The starting design is a 69-residue minibinder that lays its first and third helices against an Alba-like domain-containing DNA/RNA-binding protein from Paramecium.

Target sequence: MKIHKKAAFNEIFVKHDAHINRYIKRIIQLFEEGIQTVLIHGLSASIEKCVRIALQIIDQYCGITYKIKTSSQDNKSGIHIELKKQLLI

Starting design: MSEEEEFSKENFDKVVAELQRHQARKGSGSGFEPISEEEVKRIKENAEDSEELAEGLEKLIRKAFEASA

Folding the sequences together gives this model.
């Protein structure tokens, strides 16, 4: 039973050298499986990709709500974007 | 230069450009606010370190997300 793993399963850590399409497909898959909340995390150069990913998801689905927080850890800044999709059943 | 570097003004500029490109693709001016170039300039001029730069960017991203949602 994996009801407590939500932080690892629905959290996406964006790497600065990866294509955003894989993250977008993963988020879409999670939403289609009935997961309602996805967390996107990125440090430094990855912040741009996090923003691009979030914007594309927001454009694709109606009713997406979001929360955005920036962080600072030692000498690295990061962004944390929560996307929440309401199920249209 | 695709390393895990400190968040820089170059990274900031890339994000702002992406937000502006997104808003231009939507083509909508009614009902939402485009990113203010004066606000962008103010954030870059006032930020004393990368943390303040990222915090200023959060405000810009929030506006863009609201325009898209």
């Amino acid at each position: 039973m994996k009801i407590h793993k939500k932080a690892a399963f629905n959290e996406i850590f964006v790497k600065h050298d990866a294509h955003i399409n894989r993250y977008i497909k993963r988020i879409i898959q999670l939403f289609e499986e009935g997961i309602q909340t996805v967390l996107i995390h990125g440090l430094s150069a990855s912040i741009e990709k996090c923003v691009r990913i979030a914007l594309q998801i927001i454009d694709q689905y109606c009713g997406i709500t979001y929360k955005i927080k920036t962080s600072s850890q030692d000498n690295k800044s990061g962004i944390h974007i929560e996307l929440k999709k309401q199920l249209l059943i | 230069m695709s390393e895990e570097e400190e968040f820089s003004k170059e990274n900031f500029d890339k994000v702002v450009a992406e937000l502006q490109r997104h808003q231009a693709r939507k083509g909508s001016g009614s009902g939402f606010e485009p990113i203010s170039e004066e606000e962008v300039k103010r954030i870059k001029e006032n930020a004393e370190d990368s943390e303040e730069l990222a915090e200023g960017l959060e405000k810009l991203i929030r506006k863009a997300f609201e325009a898209s949602a």

On the binder's first helix, Val15, Leu19 and His22 follow a target helix from Ile47 to Leu55, while Glu18 and Lys26 form salt bridges with target Arg52 and Asp59. The third helix sets Ile61 and Phe65 against hydrophobic side chains of the target's helix and strands, and its Glu58 hydrogen-bonds to target Thr70. The binder's N-terminal loop lies by target Ser44.

All structures and binding effects here are computed, not measured. Each variant is compared with the parent sequence, the best design up to that point.

## Position 69

Problem: Would the Ala69Gln variant outcompete the parent sequence for the target?

Solution: Yes, it is predicted to. Alanine at the binder's C-terminus only grazes target Ile58, Ile64 and Tyr66. Glutamine rests against Tyr66 and hydrogen-bonds to the Ile64 backbone, so its longer, polar side chain probably secures this end. Binder Ser50 also gains a bond to the target's Asn75 backbone. The substitution is carried forward.

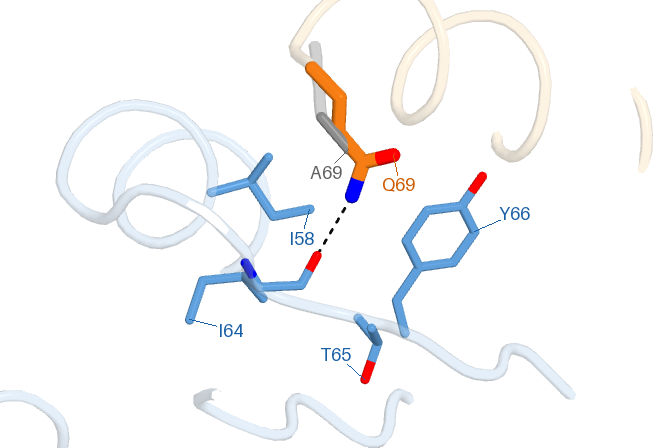
Ala69Gln near target Ile58, Ile64, Thr65 and Tyr66, with the old side chain gray, the new one orange and target residues blue. Only one of the repeated predictions is pictured each time, with dashes for its possible hydrogen bonds; the text goes by what most predictions agree on, which may be fewer bonds.

## Positions 15, 49 and 65

Problem: Val15Thr + Asp49Asn + Phe65Met: keep or toss, binding-wise?

Solution: Toss; predicted binding worsens. Thr15 trades target Ile47 and Glu48 for Val51, and loop position 49 has no lasting contact either way. Met65 retains target Leu55, Tyr66 and Ile68 and adds a backbone hydrogen bond, but loses the ring's reach to Ala54, Ile58 and Ile81. Poorer filling of this hydrophobic patch is the likeliest cause, though it is not isolated.

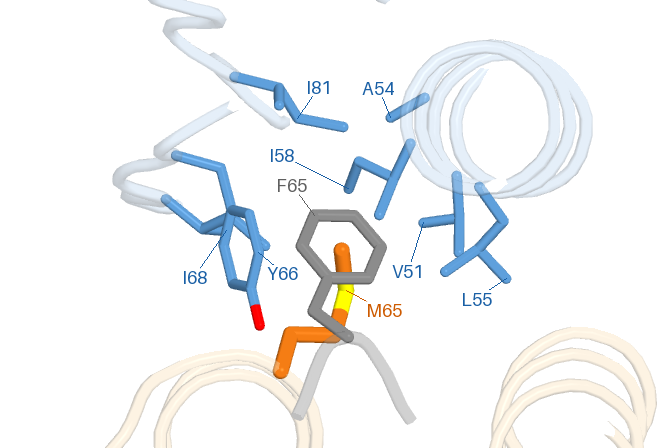
Phe65Met among target Ala54, Leu55, Ile58, Tyr66, Ile68 and Ile81.

## Positions 55, 58 and 66

Problem: Would you kindly tell me whether Glu55Arg + Glu58Arg + Glu66Asp binds more tightly or more loosely than the parent sequence?

Solution: Far more loosely, by prediction. Arg58 still leans on target Thr70 but loses glutamate's hydrogen bond to it and the contact with Ile68. Arg55 finds no stable partner, and Asp66, like the glutamate before it, only brushes target Tyr66. The lost bond may matter, but so may the pair of charge reversals.

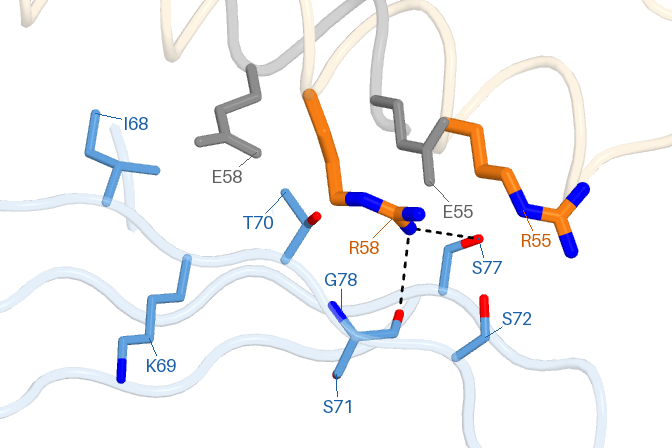
Glu58Arg and Glu55Arg near target Ile68, Lys69, Thr70 and Ser72.

## Positions 15, 64 and 68

Problem: Would Val15Thr + Ala64Val + Ser68Ala beat the parent sequence to the target?

Solution: Yes, the model favors it. Thr15 lies against target Glu48 and Val51 instead of Ile47 and Glu48. Val64 skims target Leu55, as alanine did, and Ala68 gives up serine's hydrogen bond to target Asp59 for a faint touch on Ile58. Binder Asn11 and Leu19 gain contact with target Ser44 and Val51, respectively, suggesting a better-seated first helix. Val15Thr has now appeared in both a loss and a gain, and no substitution can be credited alone. All three are carried forward.

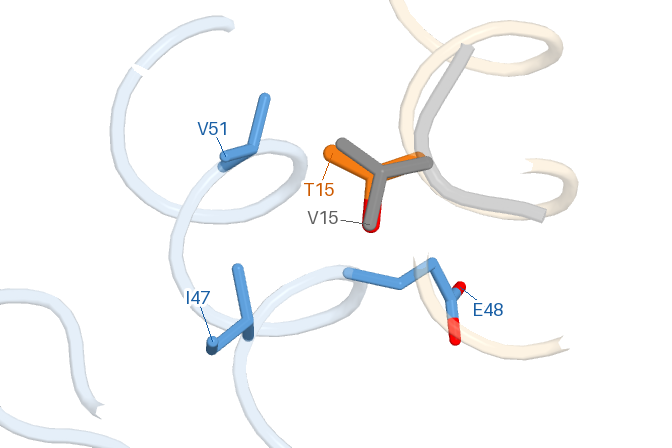
Val15Thr beside target Ile47, Glu48 and Val51.

## Positions 19, 51 and 58

Problem: Leu19Val + Glu51Leu + Glu58Gln: keep or toss?

Solution: Toss; computed binding worsens greatly. The shorter Val19 hardly reaches target Val51, and Leu51 moves from target Ser72 to Asn75, Lys76 and Ser77. Gln58 exchanges the Thr70 hydrogen bond for bonds to target Ser77 and the Gly78 backbone. The binder shifts, and its N-terminal loop loses its backbone bonds to target Ser44. The new contacts apparently do not compensate.

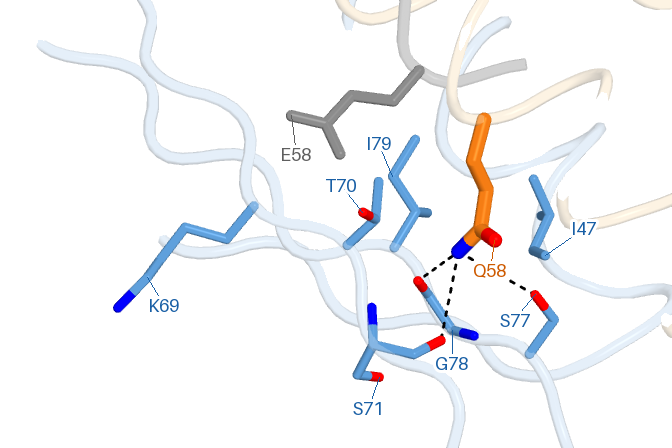
Glu58Gln near target Thr70, Ser77 and Gly78.

## Position 55

Problem: Could you tell me whether Glu55Pro binds more tightly or more loosely than the parent sequence?

Solution: Much more loosely, the prediction says. Glu55 scarcely meets target Thr70, yet with proline the model cannot place the binder reliably. Proline lacks the backbone NH that a helix needs for hydrogen bonding, so it probably distorts the third helix.

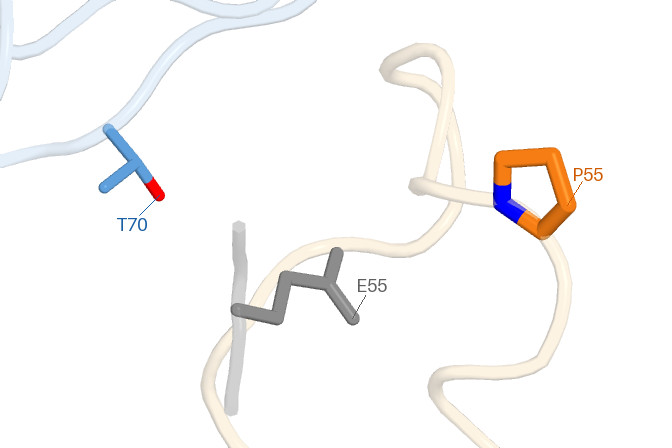
Glu55Pro near target Thr70, with the variant laid onto the parent sequence's pose.

## Position 6

Problem: Would the Glu6Asp variant outcompete the parent sequence?

Solution: No, it is expected to lose. Glu6, in the N-terminal loop, rests on target Asn75, whereas aspartate touches Lys76 and hydrogen-bonds to the Ser77 backbone. Meanwhile, binder Phe7 loses its hold on target Ser44 and Ser77, and Asn11 leaves Ser44. The shorter side chain seems to gain its bond by pulling the loop out of place.

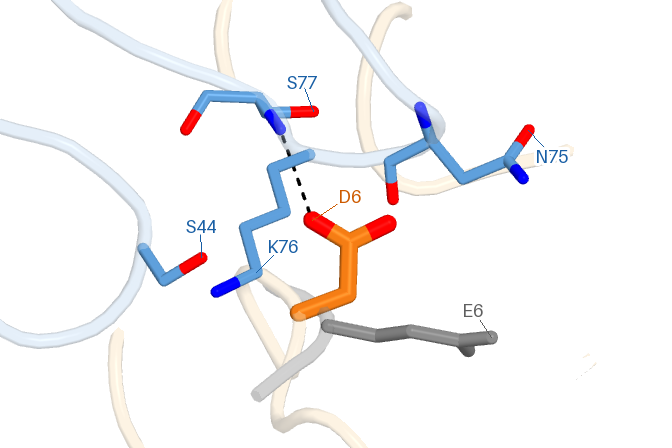
Glu6Asp near target Ser44, Asn75, Lys76 and Ser77.

## Positions 58, 64 and 68

Problem: Glu58Ala + Val64Ile + Ala68Leu: keep or toss, as far as binding goes?

Solution: Toss; modelled binding is far weaker. Ala58 touches target Thr70 but cannot hydrogen-bond through its side chain. The bulkier Ile64 and Leu68 lose even their predecessors' light contacts with target Leu55 and Ile58. The binder moves, and its Glu51 takes up a bond to target Ser44 while the N-terminal loop lets go. The missing Thr70 bond, the added bulk or both could be responsible.

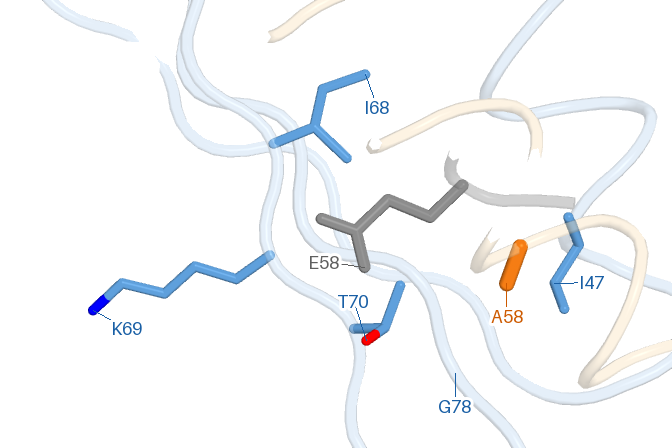
Glu58Ala near target Ile68, Lys69 and Thr70.

## Position 69 again

Problem: Would you kindly say whether Gln69Glu binds more tightly or more loosely than the parent sequence?

Solution: Far more loosely, according to the model. Glutamine lies against target Tyr66, while the similarly sized glutamate holds no lasting contact. Distant contacts with target Ser44 and Val51 also lapse. A carboxylate cannot donate a hydrogen bond and is costly to remove from water, so this site probably prefers the neutral amide.

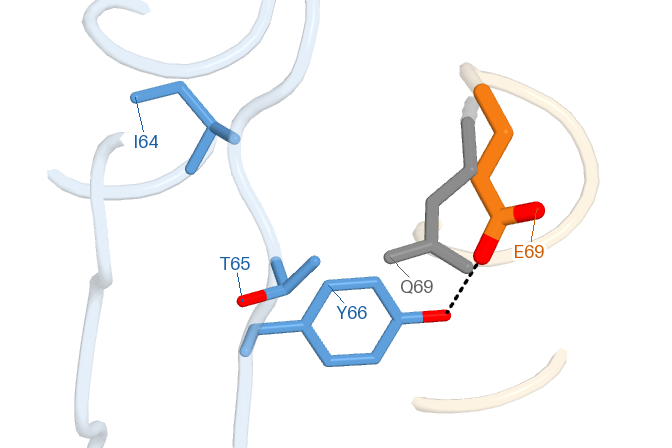
Gln69Glu beside target Ile64, Thr65 and Tyr66.

## Position 62

Problem: Would the Arg62Glu variant outcompete the parent sequence for the target?

Solution: Yes, it is predicted to. On the third helix, arginine touches target Ile68 and hydrogen-bonds to its backbone; glutamate keeps only the touch. The contacts do not explain the gain, though a negative charge might suit the neighborhood of target Lys69. The substitution is carried forward.

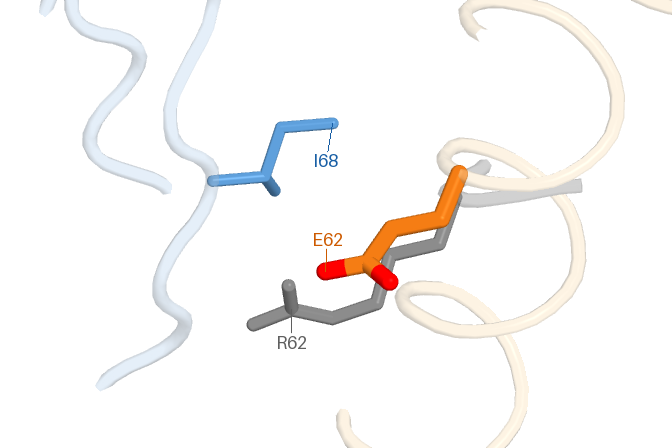
Arg62Glu beside target Ile68.

## Position 22

Problem: His22Gln: keep or toss, binding-wise?

Solution: Toss; predicted binding falls sharply. On the first helix, histidine lies against target Leu55 and Asp59 and hydrogen-bonds to the latter. Glutamine keeps only Leu55, and the N-terminal loop loses contacts with target Ser44 and Asn75. The rigid ring probably combines packing and hydrogen bonding in a way the flexible amide cannot.

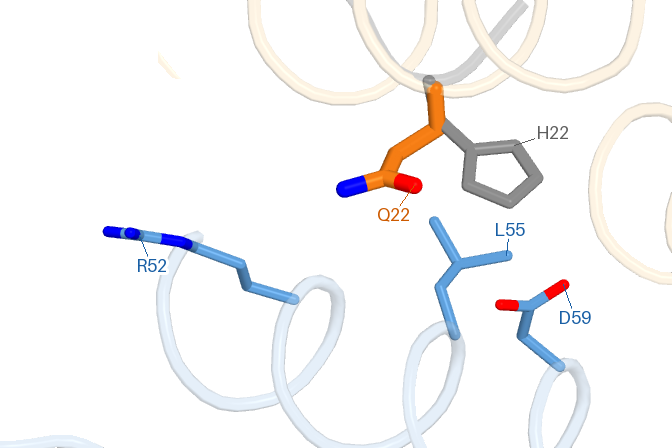
His22Gln near target Arg52, Leu55 and Asp59.

## Positions 2, 19 and 66

Problem: Please tell me, does Ser2Asp + Leu19Tyr + Glu66Ser bind more tightly or more loosely than the parent sequence?

Solution: Much more loosely, as computed. Position 2 has no stable partner before or after. Tyr19 abandons target Val51 and only grazes Leu55, Ser66 loses the hydrogen bond to target Tyr66, and the binder shifts. Both replacements for Leu19, one smaller and one larger, accompany a shift, which hints that leucine fits best, although neither is tried alone.

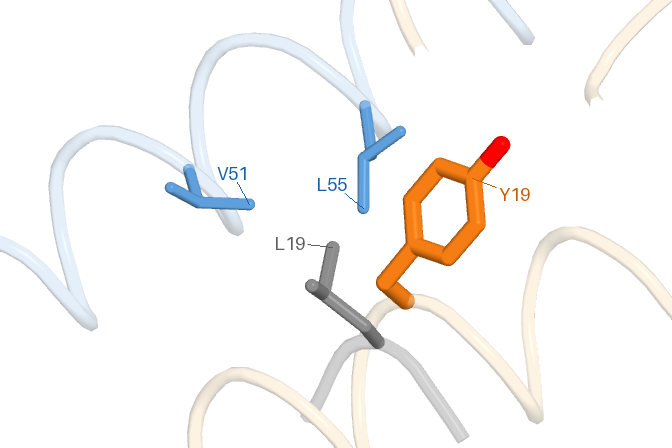
Leu19Tyr near target Val51 and Leu55.

## Position 54

Problem: Would the Ala54Ile variant outcompete the parent sequence?

Solution: Plausibly not; the prediction has them evenly matched. On the third helix, isoleucine keeps alanine's contact with target Thr70 and adds Ser77. However, binder Ser50 loses a bond to Ser77, and Glu5 and Glu6 slip from target Ser44 and Asn75. Gains and losses may cancel, and alanine stays.

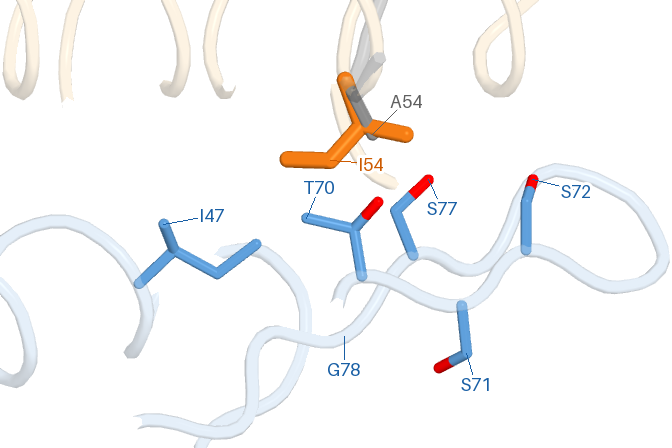
Ala54Ile near target Thr70, Ser72 and Ser77.

## Position 58

Problem: Glu58Lys: keep or toss?

Solution: Toss; expected binding worsens greatly. Lysine still touches target Thr70, but reaches to Ile68 and hydrogen-bonds to that backbone instead. The N-terminal loop also loses contacts with target Asn75. This substitution isolates position 58, and every replacement tried there loses both the negative charge and the Thr70 bond, so either or both probably matter.

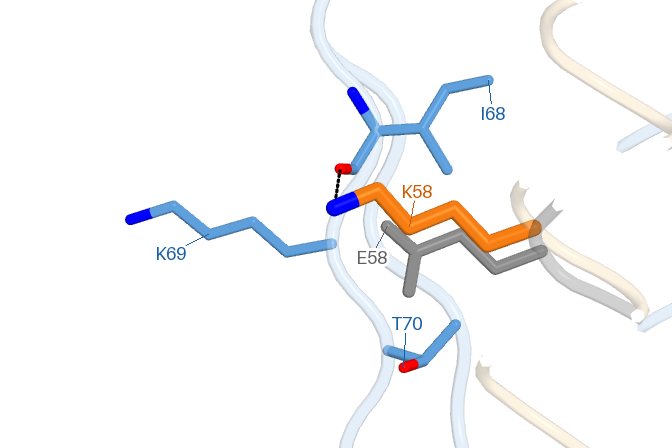
Glu58Lys beside target Ile68, Lys69 and Thr70.

## Position 55 again

Problem: Would you kindly tell me whether Glu55His binds more tightly or more loosely than the parent sequence?

Solution: Neither; it is predicted to bind about as well. Both side chains merely brush target Thr70, though binder Glu62 loses its touch on target Ile68. This supports the idea that proline's effect comes from the backbone. Glutamate stays.

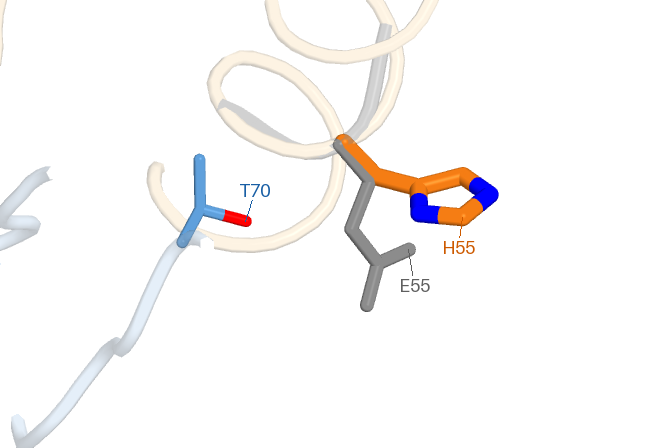
Glu55His near target Thr70.

## Position 66

Problem: Would the Glu66Ala variant outcompete the parent sequence for the target?

Solution: Plausibly not; they look level in the model. Alanine, near the end of the third helix, replaces glutamate's side-chain bond to target Tyr66 with a backbone one, while binder Ser50 loses a bond to target Ser77. The glutamate seems dispensable, which points to the other substitutions in the earlier variants containing Asp66 or Ser66. The parent sequence stands.

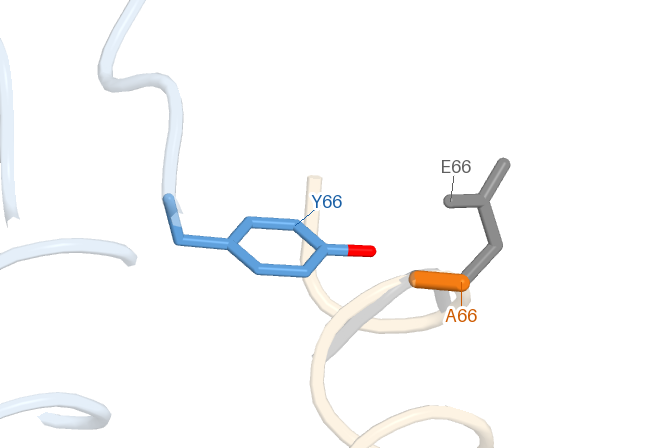
Glu66Ala beside target Tyr66.

## What the predictions favor

The best design carries Val15Thr + Arg62Glu + Ala64Val + Ser68Ala + Ala69Gln. It is predicted to bind far better than the starting design, with a confidently modelled interface.

Final design: MSEEEEFSKENFDKTVAELQRHQARKGSGSGFEPISEEEVKRIKENAEDSEELAEGLEKLIEKVFEAAQ

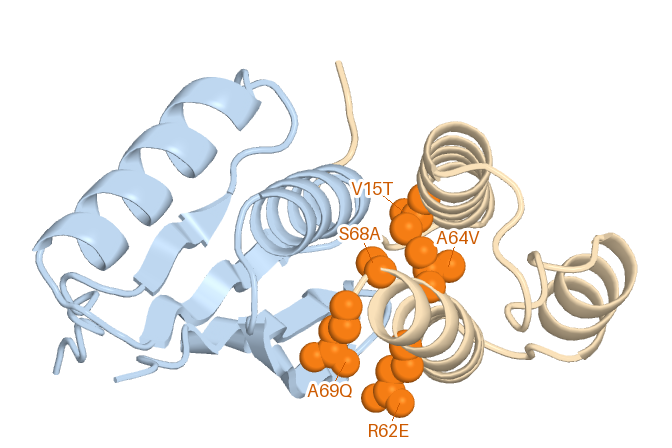
The final complex, with the target pale blue, the binder pale orange and side chains that differ from the start shown as orange spheres.

The predictions favor a hydrophobic center, with binder Phe65 spanning the patch around target Leu55, Ile58, Tyr66 and Ile68, and Leu19 and Ile61 on target Val51. Thr15, Val64 and Ala68 help as a set.

Around that center, the clearest preferences are histidine at binder position 22 for target Asp59, glutamate at 58 for target Thr70, neutral glutamine at 69 for target Ile64 and Tyr66, and glutamate over arginine at 62. Salt bridges persist from binder Glu18 to target Arg52 and from Lys26 to Asp59, which Arg25 now joins. Binder Glu6 and Phe7 hold the N-terminal loop against target Asn75 and Ser44, a grip that loosens in most variants predicted to bind worse.

Binder positions 54, 55 and 66 tolerate isoleucine, histidine and alanine, respectively, with no predicted gain. The predictions argue against proline within the third helix, positive charge at 58, a carboxylate at 69, glutamine at 22 and a shortened side chain at 6, and, less certainly, against replacing Leu19 or Phe65.